Replacements in a minibinder against an Arc family DNA-binding protein

The target was an Arc family DNA-binding protein from Enterobacterales.

Target sequence: MKGASLIAPLGVRIPDELKEKIQAQAKAHGRSMNAEIVHILEESLSGVNSQSSRNYEKEIESLNVEIQTLNEYINLQKRYYELAEEQISLLKAHIKSSTGFDVQEYFDKVIAEKNKKPT

Starting minibinder sequence: MKSKRSERREKLIKRIALMRRSIGLKARLIKALRKSSPNNDKFSDELIELLVEFMEHNQEMKEIL

A model of the two together, with the target as the first chain:
């Protein structure tokens, strides 16, 4: 402290109910009332300027990761469908070659029957 | 009636449900293949019906891709 050993006081009027809460909290923390007030203000001002911004940034980053994961899932689903169509084509050809049974023709009949019957 | 966000969420849920069903159908199809034809000359009715079910499921998958 320059010249004097004390920081100049700040005159602030605090409602009695709030003052009691601050005093109880200061006692619980093992600090003076003045130290508790300074601590609360330091935390609040630091939290308003940096912690709120950091919280939004973390939320945005988390949402971006989720979006990326969902896009990767959709791309895998597209590949799975394409591979499934190839596997179906090979199996249909094998059944027809081995047995003469035309699975595609049978499927087309099944689908046509479903489209004629209202449910 | 519904927001675009709600519609997108419903579509995503449908995509996940269809993929889970697709995995289940493929597992059943593989199991039927293993049980079928010791001589490779004949395929069971179960295998054929599962293949038809899988083909129909894949048409539904195509609609949401």
């Amino acid at each position: 402290m320059k010249g004097a050993s004390l920081i100049a006081p700040l005159g602030v009027r605090i409602p009695d109910e709030l003052k009691e809460k601050i005093q109880a909290q200061a006692k619980a923390h093992g600090r003076s009332m003045n130290a508790e007030i300074v601590h609360i203000l330091e935390e609040s001002l630091s939290g308003v300027n940096s912690q709120s911004s950091r919280n939004y940034e973390k939320e945005i980053e988390s949402l971006n990761v989720e979006i990326q994961t969902l896009n990767e899932y959709i791309n895998l689903q597209k590949r799975y469908y394409e591979l499934a169509e190839e596997q179906i084509s090979l199996l249909k050809a094998h059944i027809k070659s081995s047995t003469g049974f035309d699975v595609q023709e049978y499927f087309d009949k099944v689908i046509a029957e479903k489209n004629k019957k209202p449910t | 009636m519904k927001s675009k966000r709600s519609e997108r969420r419903e579509k995503l849920i449908k995509r996940i449900a269809l993929m889970r069903r697709s995995i289940g159908l493929k597992a059943r199809l593989i199991k039927a293949l293993r049980k079928s034809s010791p001589n490779n000359d004949k395929f069971s009715d179960e295998l054929i019906e599962l293949l038809v079910e899988f083909m129909e499921h894949n048409q539904e998958m195509k609609e949401i891709l």

All structures and effects described here came from computation, not from experiment.

Trial 1 replaced K with N at position 26, in the binder's first helix, where the lysine lay against target Y80 and hydrogen-bonded to Q87. Introduced into the binder, the replacement gave a predicted affinity that was conserved, and it was not kept. N26 hydrogen-bonded to both Y80 and Q87, so a short amide could apparently stand in for the long, charged side chain.

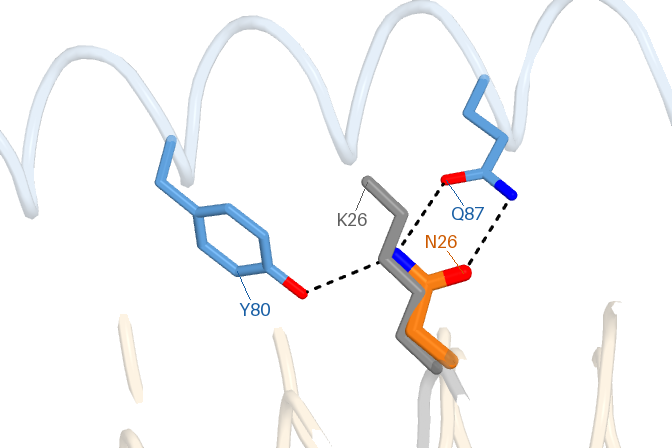
K to N at binder position 26, with the old side chain in gray, the new one in orange, and target Y80 and Q87 in blue. Throughout, dashed lines are the polar contacts of just the one model drawn; the text goes by what most predictions agree on, which may be fewer bonds.

Trial 2 changed M to A at position 55, in the second helix, where the methionine touched target I88, K92 and F107. The prediction: no real change in binding, so the starting sequence remained the working design. The binder adopted a different pose, with A55 against target I111. The tie therefore did not show that methionine was dispensable in the original arrangement.

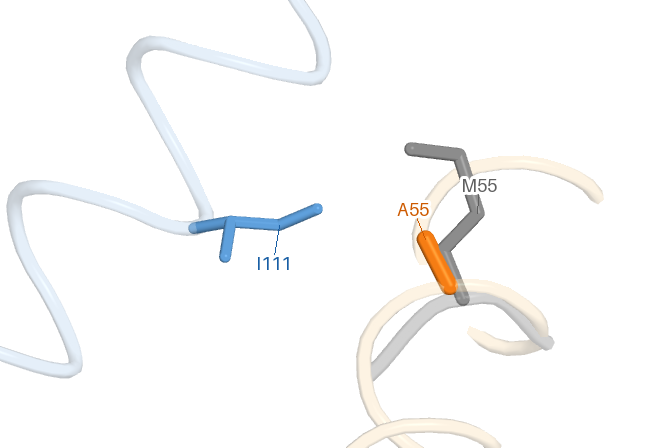
M to A at position 55 near target I111, with the old binder laid onto the new pose.

Trial 3 changed L to D at position 65, the binder's C-terminal residue, which rested on target Q77, K78 and Y81. Here the replacement lowered predicted binding and was dropped. D65 only grazed K78, and binder E56 lost its packing against target K114. A possible charge attraction to K78 seemed a poor substitute for leucine's nonpolar cover of the patch.

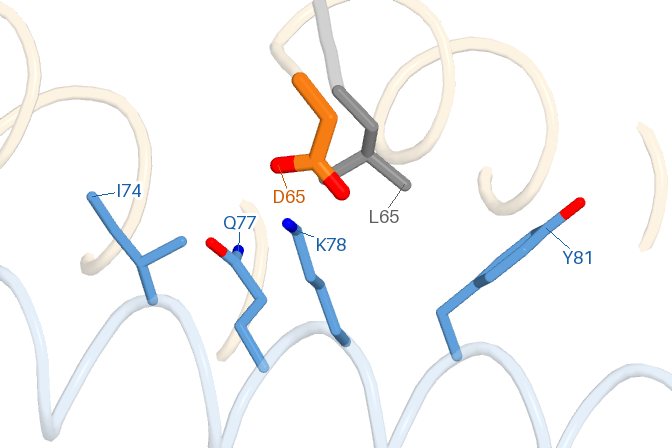
L to D at position 65, with target I74, Q77, K78 and Y81.

Trial 4 changed K to M at position 62, near the end of the second helix, where the lysine lay against target Y81. The expectation from modelling was that this weakened binding, and lysine stayed. M62 found no lasting contact. Binder S22 picked up Y81 but lost its backbone hydrogen bond to target Y80. Lysine can offer an aromatic ring both a flexible carbon chain and a positive charge, and methionine may have missed the charge.

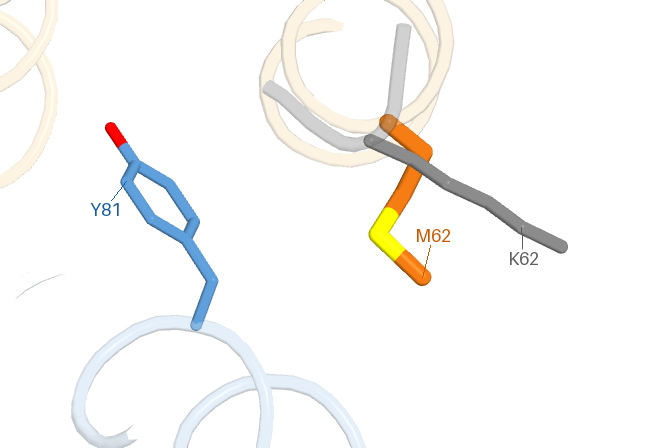
K to M at position 62, with target Y81.

Trial 5 changed M to N at position 19, in the first helix, where the methionine spanned target Y73, Q77 and Y80. Where this replacement was made, computed affinity was preserved, and the working design stood. N19 both touched Y73 and hydrogen-bonded to it. The new polar interaction may have made up for the shorter reach.

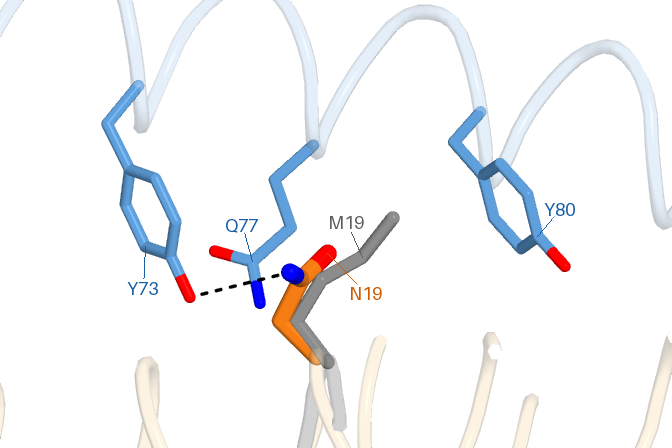
M to N at position 19, with target Y73, Q77 and Y80.

Trial 6 made two changes to the binder: M to L at position 19 and L to E at position 51. M19 had touched target Y73, Q77 and Y80, while L51, in the second helix, sat among target I88, L91 and V103. The predicted outcome for binding was a steep decline, and neither was kept. The pose shifted, placing L19 against Q77, K78 and Y81, and E51 against F107. Burying a carboxylate among nonpolar side chains is costly, which made E51 the likelier cause, although this trial could not separate the two.

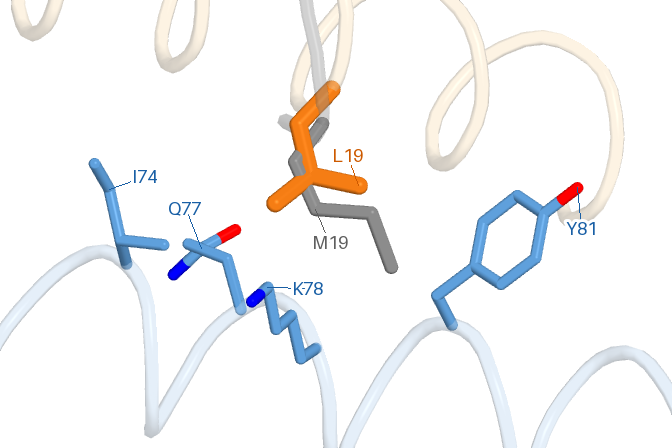
M to L at position 19 with target I74, Q77, K78 and Y81, the old binder laid onto the new pose.

Trial 7 changed V to F at position 52, in the second helix, where the valine met target Y106. Once introduced, the replacement gave a modelled affinity that was severely compromised, and it was discarded. F52 reached Y106, F107 and V110, but binder I48 lost its hold on target I95 and Y106. The large ring probably crowded its neighbor out of position, so a broader contact at one residue did not make a better interface.

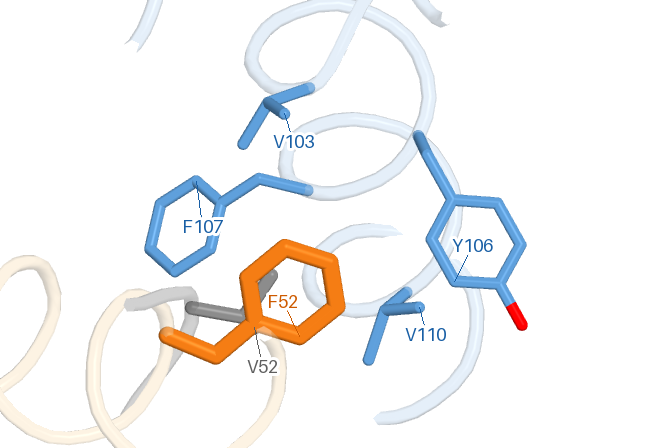
V to F at position 52, with target V103, Y106, F107 and V110.

Trial 8 changed K to I at position 62, again replacing the lysine beside target Y81. The prediction: a much worse binder, which was set aside. The complex could not be modelled reliably, so there were no contacts to interpret. Like methionine, isoleucine removed the charge, and its branching near the backbone may also have suited the helix less well.

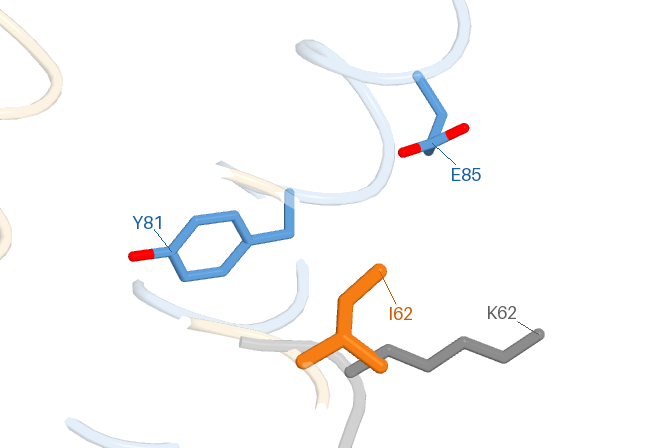
K to I at position 62, with target Y81 and E85.

Trial 9 combined L to H at position 12 with I to L at position 23, both in the first helix. L12 had rested on target L70, and I23 had only brushed target Y80. Here the pair raised predicted binding, and both entered the working design. H12 kept the contact with L70, while L23 settled against Y80. Binder M61 also moved onto Y80, leaving Q77 and Y81, and S22 lost its backbone hydrogen bond to Y80. Better nonpolar cover of that tyrosine was a plausible reason, but neither replacement was tested alone.

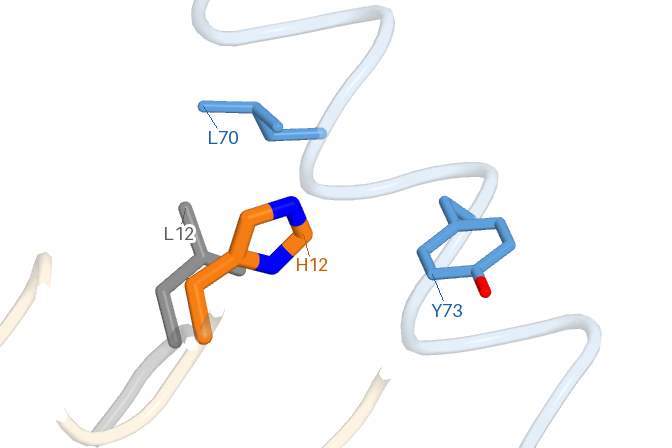
L to H at position 12, with target L70 and Y73.

Trial 10 changed K to Q at position 14, a first-helix site with no consistent target contact. The best guess from modelling was that this left binding unchanged, and it was not adopted. Q14 did not engage the target either, which probably explained the tie. A new contact between distant binder F43 and target S98 brought no evident benefit.

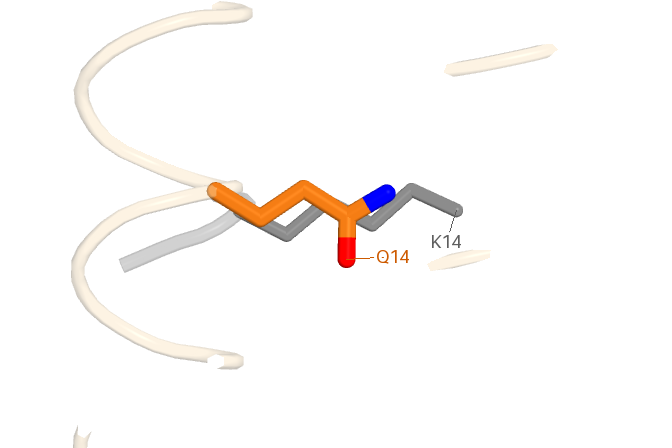
K to Q at position 14, with no target residue close enough to be drawn.

Trial 11 changed M to G at position 19, where the methionine now touched target Q77 and Y80. With this replacement, predicted affinity slipped, and methionine was retained. G19 hardly reached Y73 and Q77, binder S22 lost its remaining hydrogen bond to Y80, and binder E56 and N58 lost contact with target F107 and I88, respectively. Unlike asparagine, glycine offered no side chain in compensation, and it may also have loosened the helix.

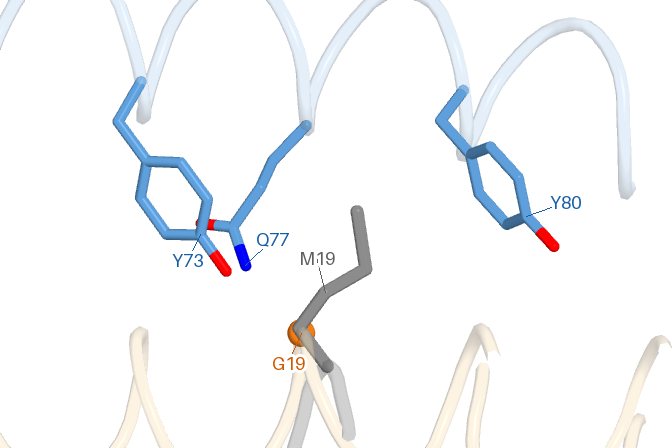
M to G at position 19, with target Y73, Q77 and Y80.

Trial 12 made a change in the loop between the binder's helices: N to G at position 40, which had no stable contact with the target. The computed outcome for binding was essentially no change, and the working design stayed as it was. G40 also remained clear of the target, though binder F43 gained contact with target S98. Glycine was probably tolerated because loops accommodate its flexibility more readily than helices do.

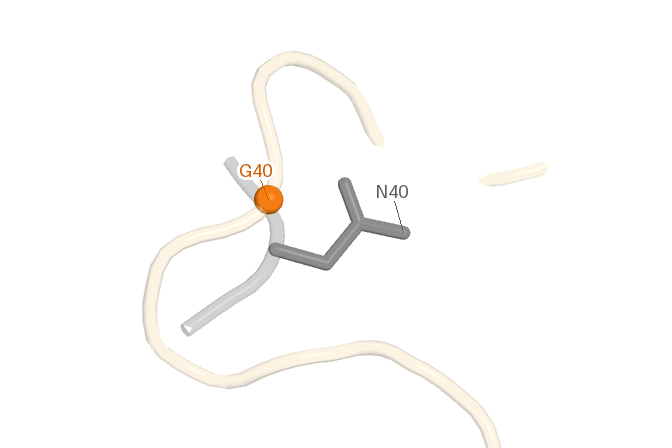
N to G at position 40, with no target residue near enough to be drawn.

Trial 13 paired R to L at position 15 with L to R at position 51. R15, in the first helix, lay against target I74 and Q77 and made a backbone hydrogen bond to Q77, while L51 sat among target I88, L91 and V103. Introduced together, they gave a predicted affinity that was badly compromised, and both were dropped. No dependable pose emerged. A charge had again been placed in the nonpolar site at 51, but the change at 15 could also have contributed.

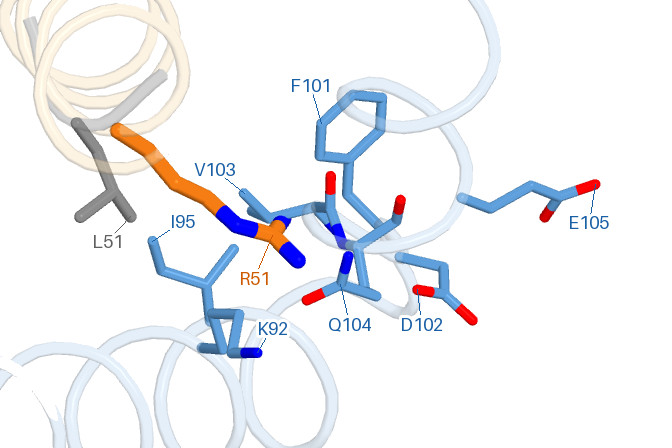
L to R at position 51 with target K92, I95, F101, D102, V103, Q104 and E105, the variant laid onto the earlier design's pose.

Trial 14 changed I to V at position 16, in the first helix, where the isoleucine by then only skimmed target Y73 and Q77. The prediction: a better binder, which became the working design. V16 fitted against Y73. Binder R5 and R8 gained contacts with target L63 and L70, respectively, and binder M61 regained Q77. Removing one carbon may have let the start of the helix lie closer to the target.

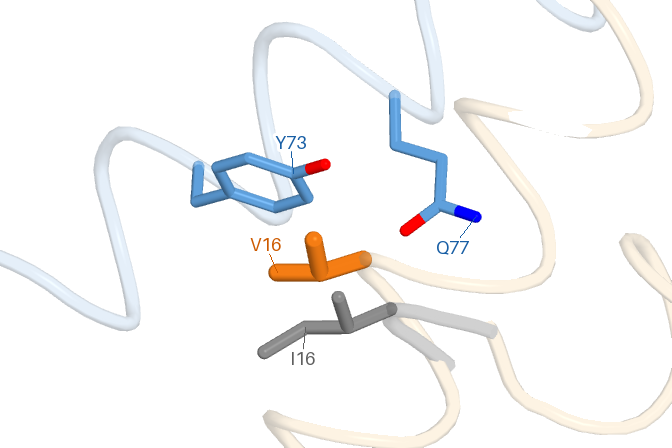
I to V at position 16, with target Y73 and Q77.

Trial 15 changed M to G at position 19 in this new background, where the methionine still touched target Q77 and Y80. Here the replacement lowered computed binding and was not kept. G19 again made only marginal contact with Y73 and Q77. Binder R5 lost target L63 and a salt bridge to E66, and binder R8 lost L70, although M55 gained target Q104. The side chain at 19 seemed to help seat the first helix well beyond its own position.

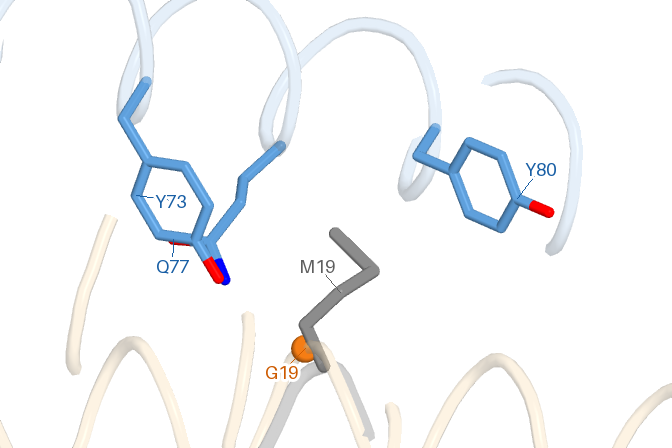
M to G at position 19, alongside target Y73, Q77 and Y80.

Trial 16 changed L to R at position 51 on its own, replacing the leucine among target I88, L91 and V103. The expectation from modelling was that this greatly weakened binding, and leucine stayed. Once more the complex had no reliable arrangement. Arginine at 51 was thus sufficient for a large predicted loss, most likely because its long, charged side chain suited neither the shape nor the chemistry of this hydrophobic site.

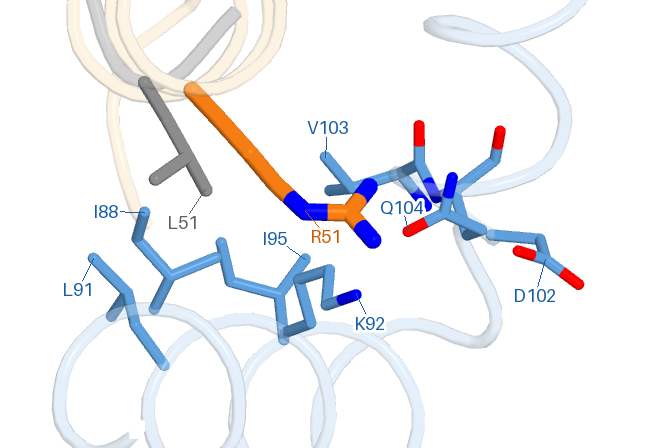
L to R at position 51 with target I88, L91, K92, I95, D102, V103 and Q104, the variant laid onto the earlier design's pose.

Trial 17 changed R to M at position 8, early in the first helix, where the arginine leaned on target L70. Where this replacement was made, predicted affinity was preserved, and it was not carried forward. M8 touched L70 as well, suggesting that the contact depended on the nonpolar length of the side chain more than on its charge.

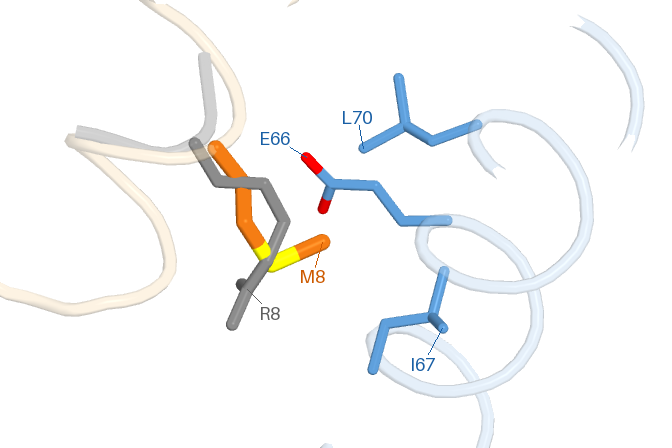
R to M at position 8, with target E66, I67 and L70.

The best design overall was the one from trial 14, carrying L to H at position 12, I to V at position 16 and I to L at position 23. It was predicted to bind better than the starting design, with a confidently modelled interface.

Final sequence: MKSKRSERREKHIKRVALMRRSLGLKARLIKALRKSSPNNDKFSDELIELLVEFMEHNQEMKEIL

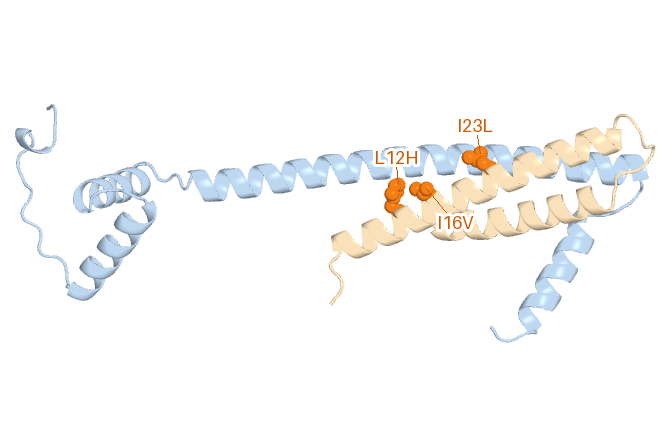
The whole final complex, with the target in pale blue, the binder in pale orange and the side chains that differ from the start as orange spheres.

The predictions favored a binder that covered the target's long, largely nonpolar helical surface with closely fitting side chains. In the second helix, they favored leucine at 51 against target I88, L91 and V103, flanked by I48 and a compact residue such as valine at 52, both against target Y106. Toward the C-terminus, they favored lysine at 62 beside target Y81 and leucine at 65 over target Q77, K78 and Y81. Binder F43, F54 and M55 added hydrophobic contacts, while binder E56 and N58 made polar links to target K114 and E85, though of these only M55 was varied.

In the first helix, the predictions favored valine at 16 against target Y73, and histidine at 12 together with leucine at 23, reaching target L70, Y73 and Y80. Position 19 needed a side chain able to engage the nearby tyrosines, as methionine or asparagine did. Positions 8 and 26 accepted alternatives that kept their contacts, and positions 14 and 40, off the interface, mattered little. The choices to avoid were arginine and probably any charge at 51, a bulky ring at 52, glycine at 19, methionine or isoleucine at 62, and aspartate at 65.